# A nanobody against alanine–tRNA ligase, mutation by mutation

A glutamine sits on a strand of the target, surrounded by glycine-rich backbone and hydrophobic side chains, with an amide that can both give and accept hydrogen bonds. It belongs to alanine–tRNA ligase from Candidatus Bathyarchaeota, possibly represented here by just one domain, and our binder is a 114-residue nanobody. All structures and outcomes below come from a structural model, so they are plausible predictions that no experiment has checked.

Target sequence: MIQTANEAIKQNESTVTIFFGSNKKIANIVVMAGNTAVKKGVNAVEIVKKVAPIIGGGGGGKINFAQGGGPKPQNLQEAIRKAKELIKIQLEK

Starting nanobody: QVQLVESGGGLVQAEGSLRLSCLVSGDLFGYAELGWYRQAPGKQREFVARIFSIGYTDYADSVRGRFTISKDNSKKTLYLQMGSLQPEDTAVYYCRLHAYATYWGQGTQVTVSS

Computed backbone of the complex, before any changes:
């Protein structure tokens, strides 16, 4: 069975997941949050909008799912580290 | 350079089906948000459907349940399967790619007759 991203969110309600990738020209970062994580204060689009500038770009999405991209793949690890930090802050509220 | 070429538009009877394709050149396809927008005469361009890089999909309420967006990463092709078409779906349909910049296709006309 092939699981969609929409289905994965429903099945992993308490988790926050970061997907990411890059090539020589571009990086992307995806934040996905289950319903329970959102109720605890996680806002995926807020996180992506704050970290996408680190890779030189922007992003958008919804409270439970967001994607950003940018032309600075060399900064991807910094963007991931910042995203993890923001998730922790959001969950502590 | 990124180019988007739509195909598959045409004239179809109400309740019919049509499949749109958008061939994307360049190396942004697998990393981008891809989508379909439409513009009817005298109206603003409106969101129809989008698919994010990892396959999360989102639809306008007016098409939910009737249209299905999908993509084939190996062919760098975005699809829109349109079912239960109504005259109100008549519009020019545009393919969109968004990464850090936004790219549009030239559009393909869909006309739904009663």
């Amino acid at each position: 069975m092939i699981q969609t991203a929409n289905e994965a969110i429903k099945q992993n309600e308490s988790t926050v997941t970061i997907f990411f990738g890059s090539n020589k020209k571009i990086a992307n970062i995806v934040v996905m949050a289950g319903n329970t994580a959102v109720k605890k204060g996680v806002n995926a689009v807020e996180i992506v909008k704050k970290v996408a500038p680190i890779i030189g770009g922007g992003g958008g999405g919804k409270i439970n799912f967001a994607q950003g991209g940018g032309p600075k793949p060399q900064n991807l690890q910094e963007a991931i580290r910042k995203a993890k930090e923001l998730i922790k802050i959001q969950l502590e509220k | 350079q990124v180019q988007l070429v739509e195909s598959g538009g045409g004239l179809v009877q109400a309740e019919g089906s049509l499949r749109l394709s958008c061939l994307v050149s360049g190396d942004l396809f697998g990393y981008a948000e891809l989508g379909w927008y439409r513009q009817a005469p005298g109206k603003q361009r409106e969101f129809v459907a989008r698919i994010f890089s990892i396959g999360y999909t989102d639809y306008a309420d007016s098409v939910r349940g009737r249209f299905t967006i999908s993509k084939d990463n190996s062919k760098k092709t975005l699809y829109l399967q349109m079912g239960s078409l109504q005259p109100e779906d008549t519009a020019v349909y545009y393919c969109r790619l968004h990464a850090y910049a936004t790219y549009w296709g030239q559009g393909t006309q869909v006309t739904v007759s009663s």

Numbering runs sequentially along each chain, without an antibody scheme. The glutamine is the target's Gln67, and the nanobody's Tyr31 in CDR1 and Phe52 and Ser53 in CDR2 gather around it. Tyr100 in CDR3 lies over a neighboring patch. Each round mutates the baseline, meaning the best nanobody so far.

## Round 1: Y31L and F52W

What happens when one aromatic shrinks and another grows? Tyr31 rests on the target's Gly21, Ser22, Asn23, Ile26 and Asn28 and hydrogen-bonds to the Ser22 backbone, while Phe52 lies against the target's Phe65 and Gln67.

The pair is predicted to boost binding and becomes the baseline. Leu31 trades the Asn23 contact and Ser22 bond for the target's Ile2, keeping its backbone bonds to Asn28 and Gln67. Trp52 extends to the target's Gly61. Better hydrophobic coverage may explain the gain, though neither mutation can claim it alone.

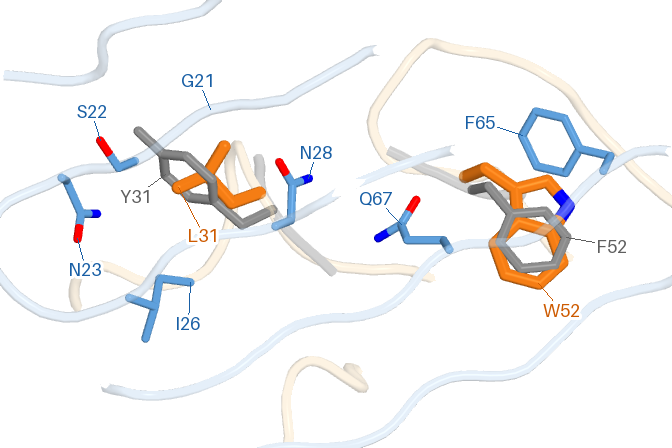
Y31L and F52W near the target's Ile26, Asn28, Phe65 and Gln67, with old side chains gray, new ones orange and target residues blue. These views use one predicted model apiece and draw its polar contacts as dashes; the text counts only contacts that most of the models share.

## Round 2: L31E, S53H and I54V

How do an acid, a histidine and a shorter branch fare? Leu31 covers the target's Ile2 and Ile26, Ser53 hydrogen-bonds to its Asn28 and Gln67, and Ile54 nestles against its Phe19, Val30 and Phe65.

The trio comes out far behind in the prediction, with no reliable placement on the target. Burying a charge and crowding the serine's niche are both plausible costs.

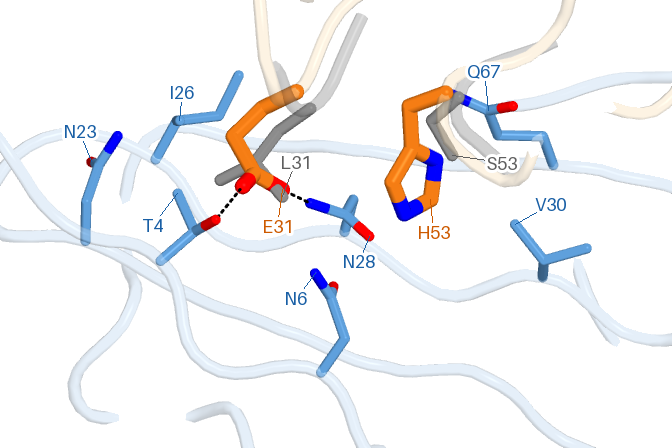
L31E and S53H beside the target's Ile26, Asn28, Val30 and Gln67.

## Round 3: L31Y, S53Q and I54R

Is there room for longer side chains at the same positions? Leu31 and Ser53 both bond to the target's Asn28 and Gln67, and Ile54 covers the hydrophobic patch around its Val30.

These mutations are predicted to be severely damaging, and the docking becomes uncertain. Tyr31 fitted in the starting design, so suspicion falls on the bulkier Gln53 and on Arg54, which brings charge to an oily surface.

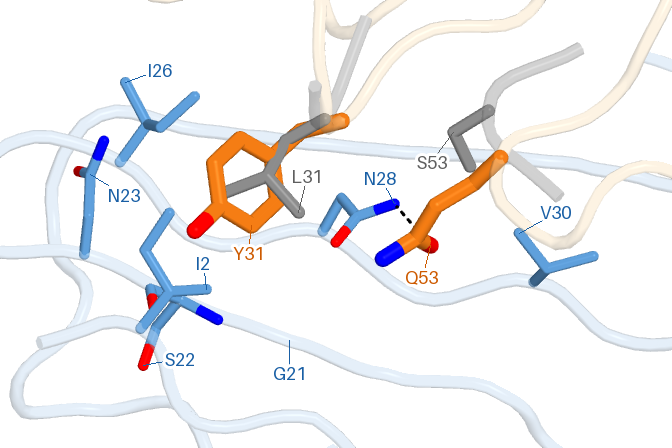
L31Y and S53Q with the target's Asn23, Ile26, Asn28 and Val30.

## Round 4: L31Y, W52F and A101G

What if the original aromatics return alongside a glycine in CDR3? Leu31 reaches the target's Ile2 and Trp52 its Gly61, while Ala101 has no lasting contact.

The design underperforms badly in silico. Tyr31 and Phe52 resume their starting contacts, giving up Ile2 and Gly61. Undoing round 1 probably accounts for some of the drop, and Gly101, still clear of the target, may loosen its loop.

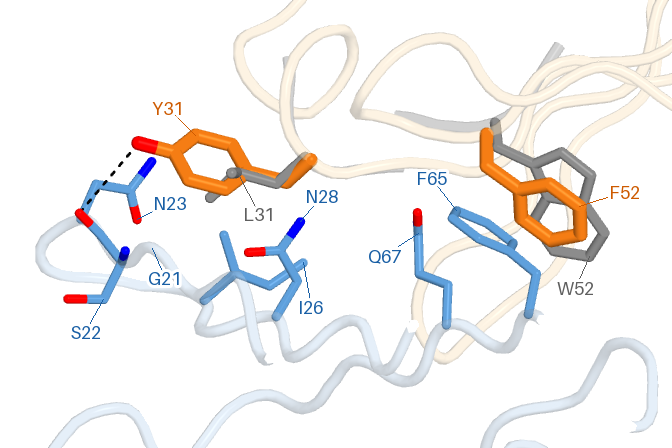
L31Y and W52F near the target's Ser22, Asn28, Phe65 and Gln67.

## Round 5: D27E and W52P

What do a longer acid and a proline do? Asp27 in CDR1 forms a salt bridge with the target's Lys25 and a backbone bond to its Asn23. Trp52 spans the target's Gly61, Phe65 and Gln67.

Predicted binding diminishes sharply, and the model cannot settle on a complex. Proline is the likelier cause, since it removes a broad ring and constrains the backbone next to Ser53.

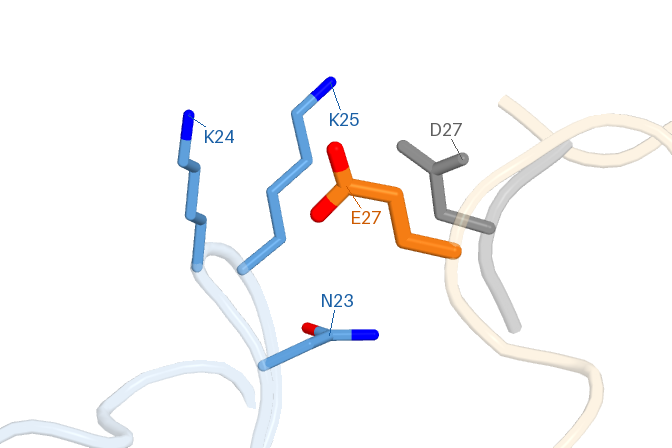
D27E by the target's Asn23, Lys24 and Lys25.

## Round 6: L28A and S53V

How do two small hydrophobic replacements behave? Leu28 leans on the target's Ile26, and Ser53 bonds to its Asn28 and Gln67.

The combination is predicted to be very harmful, leaving no dependable binding arrangement. Valine has no hydroxyl to offer those amides, which could explain the result, although the alanine's share cannot be separated here.

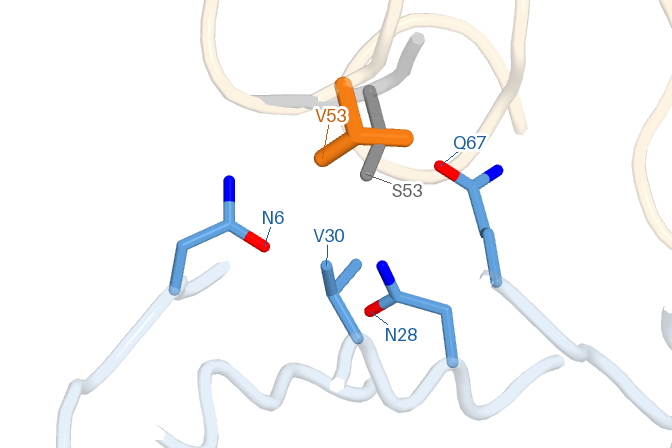
S53V among the target's Asn6, Asn28, Val30 and Gln67.

## Round 7: L31F and W52Y

Does a different pair of rings suit the site? Leu31 touches the target's Ile2 and Gly21 and bonds to its Asn28, while Trp52 reaches its Gly61.

This version falls well behind in the prediction. Phe31 loses Ile2, Gly21 and the backbone bond to Asn28, and Tyr52 stops short of Gly61. The binder's Asp27 also loses its bond to the target's Asn23, suggesting that CDR1 sits less snugly.

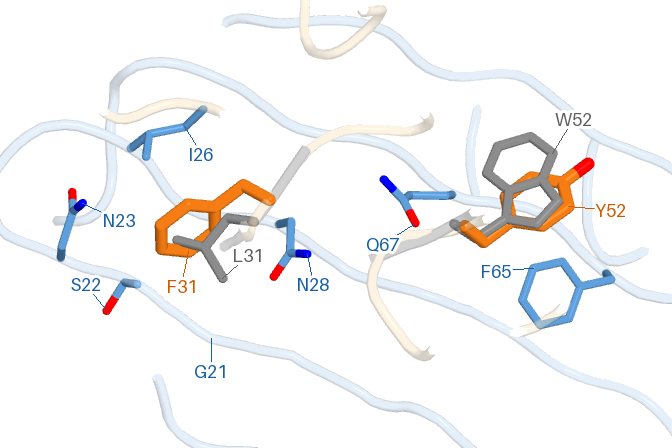
L31F and W52Y against the target's Ile26, Asn28, Phe65 and Gln67.

## Round 8: D58W and Y100M

What follows from exchanging residues on both flanks? Asp58 in CDR2 pairs with the target's Lys62, and Tyr100 lies across its Ile26, Gly70 and Pro71.

The swaps are predicted to diminish binding greatly, and no trustworthy pose emerges. Tryptophan cannot form the salt bridge, and methionine lacks a flat face to lay on glycine and proline. Either could matter.

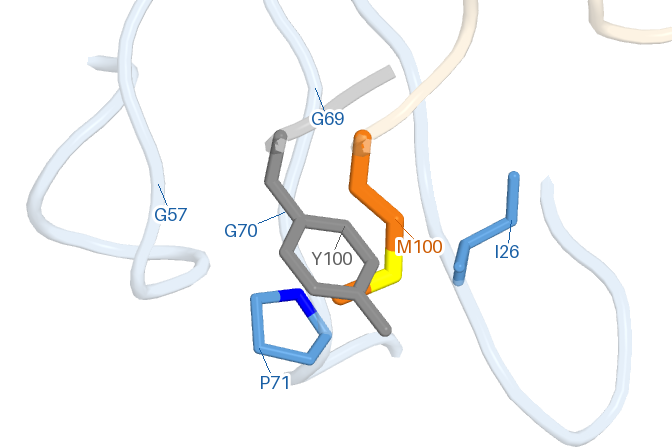
Y100M near the target's Ile26, Gly70 and Pro71.

## Round 9: D27Y, A32Q and Y56F

How does the interface respond to changes across CDR1 and CDR2? Asp27 holds the target's Asn23 and Lys25, Ala32 grazes its Gln67, and Tyr56 rests on its Phe65.

In silico, the set underperforms by a wide margin. Tyr27 still touches Lys25 but loses the salt bridge and the Asn23 bond. Gln32 remains marginal, and Phe56 adds the target's Met32. The binder's Asp58 salt bridge and Leu31 bond to Gln67 also disappear, so lost polar pairings probably outweigh the extra packing.

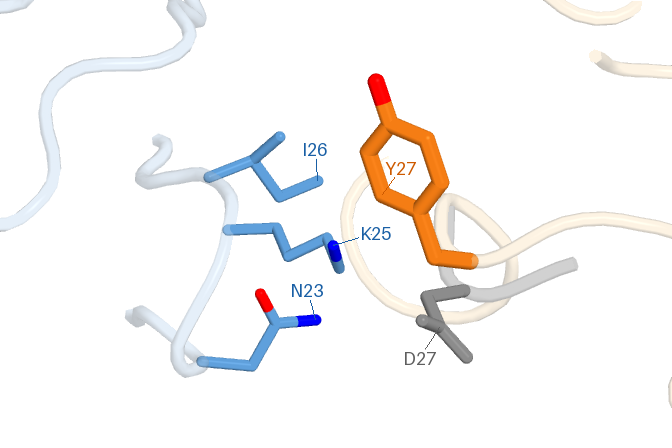
D27Y alongside the target's Asn23, Lys25 and Ile26.

## Round 10: D27T, S53N and Y100F

What about three modest substitutions together? Asp27 pairs with the target's Lys25, Ser53 bonds to its Asn28 and Gln67, and Tyr100 covers its Pro71.

They are predicted to be highly damaging, with the nanobody's position left unresolved. Threonine drops the charge, and asparagine may be too large for the serine's place. The effect of removing the tyrosine hydroxyl cannot be singled out.

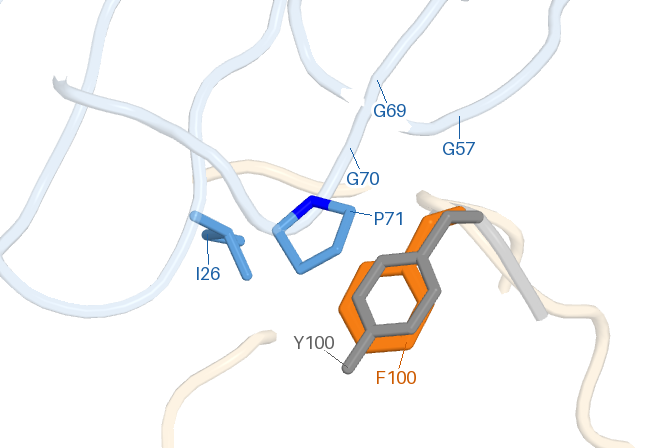
Y100F over the target's Ile26, Gly70 and Pro71.

## Round 11: L31H

What does histidine do here on its own? Leu31 sits among the target's Ile2, Gly21, Ser22, Ile26 and Asn28, with backbone bonds to Asn28 and Gln67.

The mutation is predicted to be harmful. His31 makes a side-chain hydrogen bond to Asn28 but loses Ile2 and both backbone bonds. The new bond apparently cannot repay that loss.

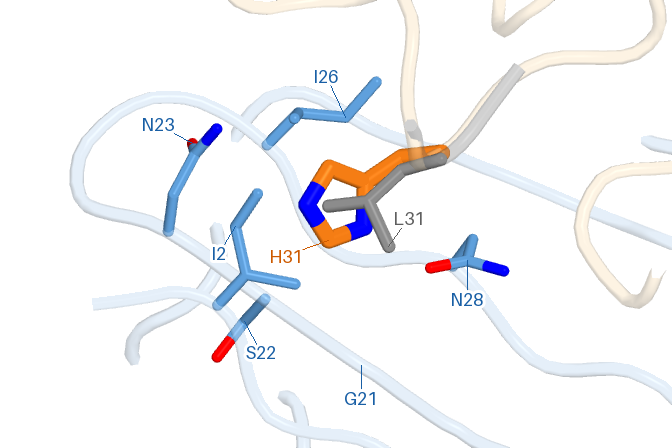
L31H surrounded by the target's Ile2, Ser22, Ile26 and Asn28.

## Round 12: D27E and L31H

Does a longer acid change the histidine's story? Asp27 forms its salt bridge with the target's Lys25, and Leu31 bonds through its backbone to the target's Asn28 and Gln67.

This pair also comes out behind in the prediction. His31 behaves as before, while Glu27 keeps the Asn23 bond and Lys25 contact but loses the salt bridge. The histidine could account for the decline by itself.

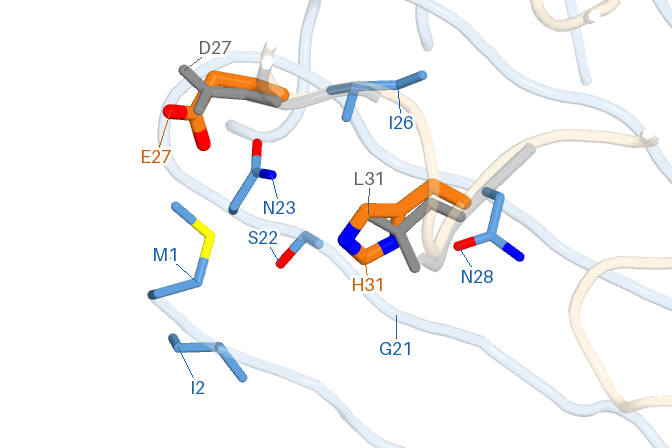
L31H and D27E near the target's Ile2, Asn23, Ile26 and Asn28.

## Round 13: A99I

What does more bulk in CDR3 do? Ala99 only brushes the target's Ile26, Gly58 and Gly69.

Isoleucine is predicted to be tolerated, with no clear gain, so the baseline stays. Ile99 settles against Ile26 and Gly69, and the binder's Tyr100 also reaches Gly69. These contacts do not explain why nothing improves.

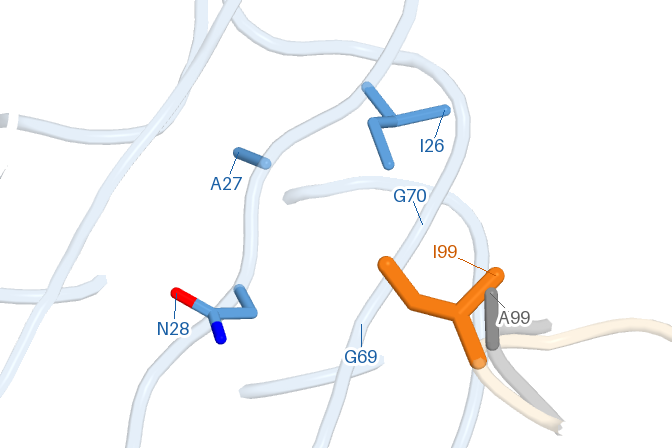
A99I beside the target's Ile26, Gly69 and Gly70.

## Round 14: D27N, L31N and Y100V

How do two amides and a valine perform? Asp27 pairs with the target's Lys25, while Leu31 and Tyr100 both touch its Ile26.

The prediction puts this design far behind and offers no convincing complex. Removing a charge and shrinking the hydrophobic cover around Ile26 may simply take away too much at once.

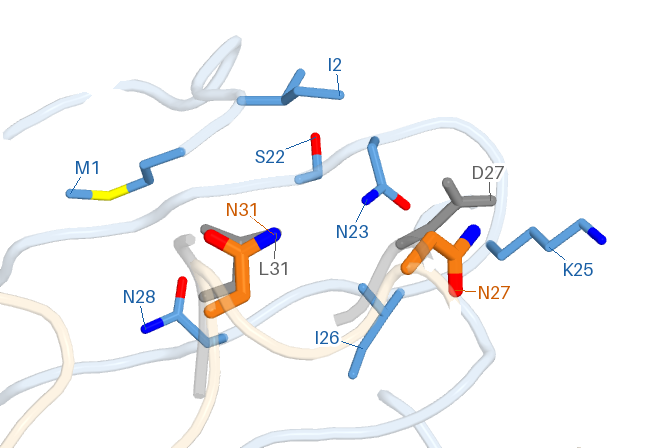
L31N and D27N with the target's Asn23, Lys25, Ile26 and Asn28.

## Round 15: L28F, Y56D and Y100S

What if one ring is added and two are removed? Leu28 touches the target's Ile26, Tyr56 its Phe65, and Tyr100 its Ile26, Gly70 and Pro71.

The mutations are predicted to diminish binding. Phe28 adds Lys25, which the binder's Asp27 no longer lies against, and Asp56 stays on Phe65. Ser100 keeps Gly70 and Pro71 but misses Ile26. Thinner hydrophobic coverage is a reasonable explanation.

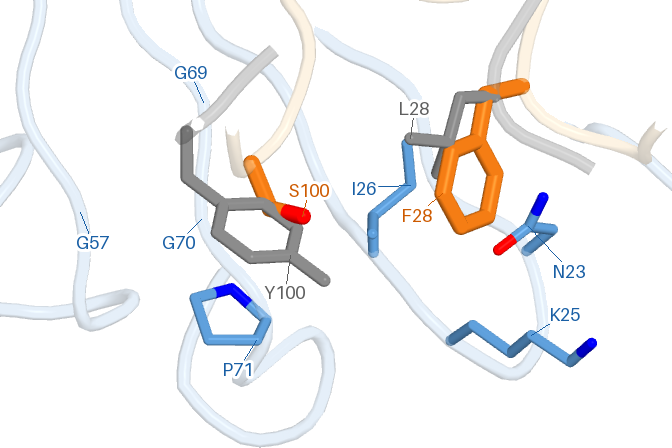
Y100S and L28F near the target's Lys25, Ile26, Gly70 and Pro71.

## Round 16: G30I

What happens when a CDR1 glycine gains a side chain? Gly30 makes only glancing contact with the target's Ile2.

The mutation outperforms the baseline in silico and is carried forward. Ile30 takes over the Ile2 contact from the binder's Leu31. With just one change, the credit is clear, and the likely reason is that two isoleucines shield each other from water.

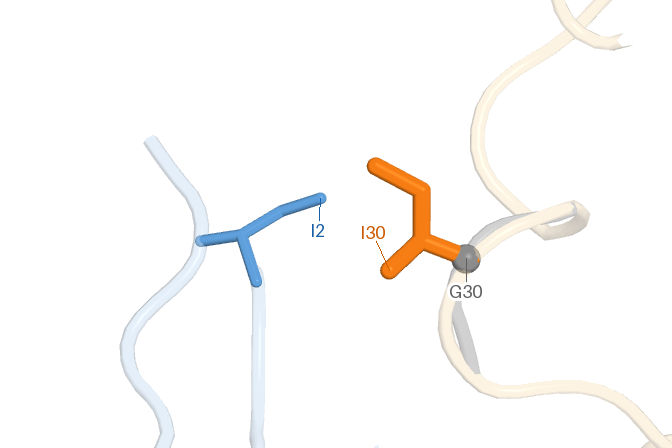
G30I next to the target's Ile2.

## Round 17: D27E, L31N and Y100H

How does the new baseline respond to more polar side chains? Asp27 engages the target's Asn23 and Lys25, Leu31 its Ile26 and Asn28, and Tyr100 its Ile26 and Pro71.

The changes are predicted to be severely harmful, and the model finds no secure placement. As in round 14, weaker hydrophobic cover over Ile26 may be responsible, perhaps compounded by a disturbed salt bridge.

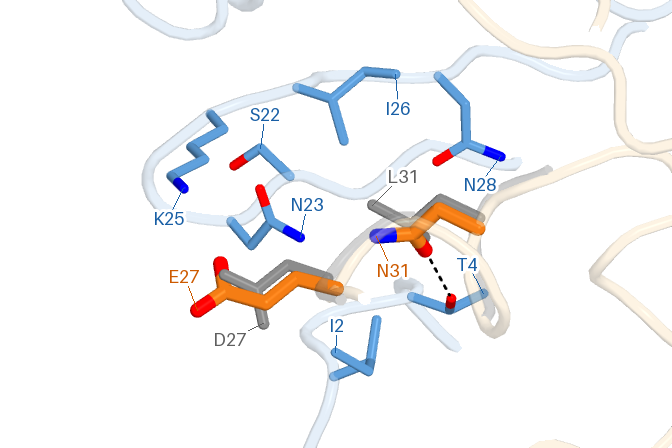
L31N and D27E by the target's Asn23, Lys25, Ile26 and Asn28.

## Round 18: L31Y, A99L and A101L

How does tyrosine fare with two leucines in CDR3? Leu31 lies on the target's Gly21, Ser22, Ile26 and Asn28, Ala99 skims its Ile26 and Gly69, and Ala101 stays clear.

The set is predicted to be harmless but no advance, so it is not kept. Tyr31 recovers the target's Asn23 and the Ser22 bond. Leu99 meets Ile26 and Gly69 as the binder's Tyr100 lets go of Ile26, and Leu101 finds no partner. Gains and losses may cancel.

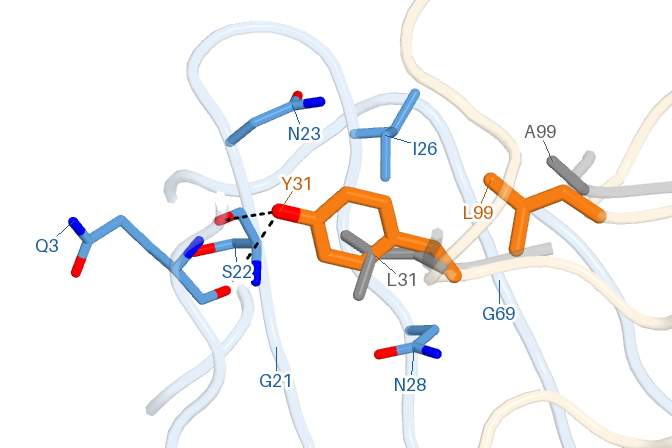
L31Y and A99L near the target's Ser22, Ile26, Asn28 and Gly69.

## Round 19: L28A, Y56I and A101R

What comes of one mutation in each CDR? Leu28 rests on the target's Ile26, Tyr56 now touches its Met32 and Phe65, and Ala101 has no steady partner.

The combination is predicted to be advantageous and becomes the baseline. Ala28 hardly reaches Ile26, Ile56 keeps only Phe65, and Arg101 makes no stable contact, so the interface does not explain the gain. The presence of Ala28 here does point toward S53V as the problem in round 6.

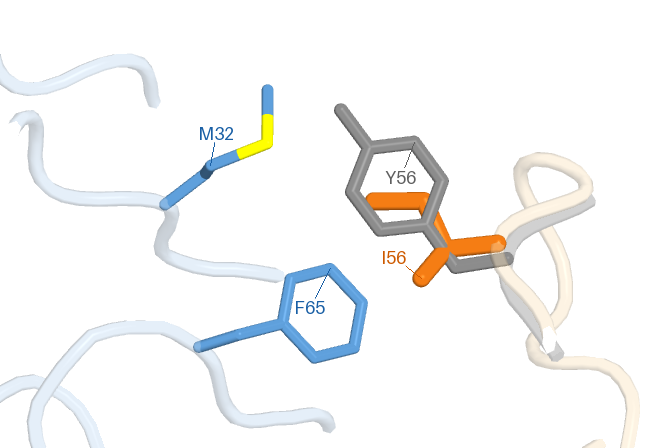
Y56I with the target's Met32 and Phe65.

## What this target wants from a binder

The best design carries L28A, G30I, Y31L, F52W, Y56I and A101R. It comes out far ahead of the start in the prediction, with a confidently modelled interface.

Final nanobody: QVQLVESGGGLVQAEGSLRLSCLVSGDAFILAELGWYRQAPGKQREFVARIWSIGITDYADSVRGRFTISKDNSKKTLYLQMGSLQPEDTAVYYCRLHAYRTYWGQGTQVTVSS

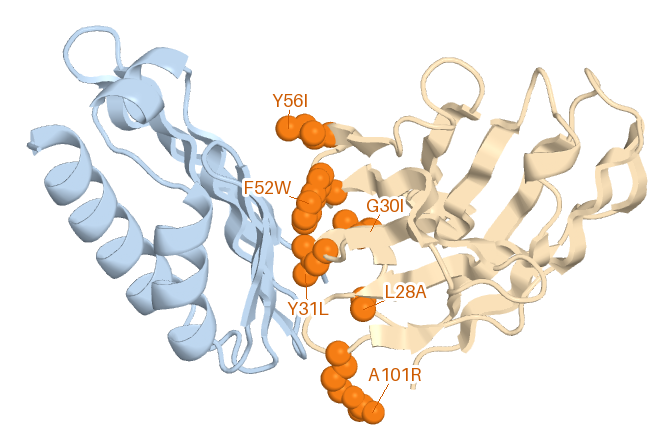
The whole final complex, with the target pale blue, the binder pale orange and side chains that differ from the start as orange spheres.

The predictions favor a polar center surrounded by hydrophobic contacts. At the center, the binder's Ser53 and the backbone of residue 31 bond to the target's Asn28 and Gln67. Every design that replaces the serine loses a dependable pose, though always with other mutations present.

Around that center, the model prefers isoleucine at binder position 30 against the target's Ile2, and leucine at 31, with tyrosine workable in some company. Trp52, Ile54 and Ile56 cover the surface around the target's Phe65, and Tyr100 spans its Ile26, Gly70 and Pro71. At the edges, the binder's Asp27 and Asp58 pair with the target's Lys25 and Lys62. Positions 28, 99 and 101 appear more permissive.

The predictions discourage histidine at 31 and, on the weaker evidence of combined mutations, asparagine, glutamate or phenylalanine there, smaller residues at 52 and 100, charge at 54, and loss of either aspartate. Above all, they favor adding hydrophobic contact in ways that leave the central hydrogen bonds intact.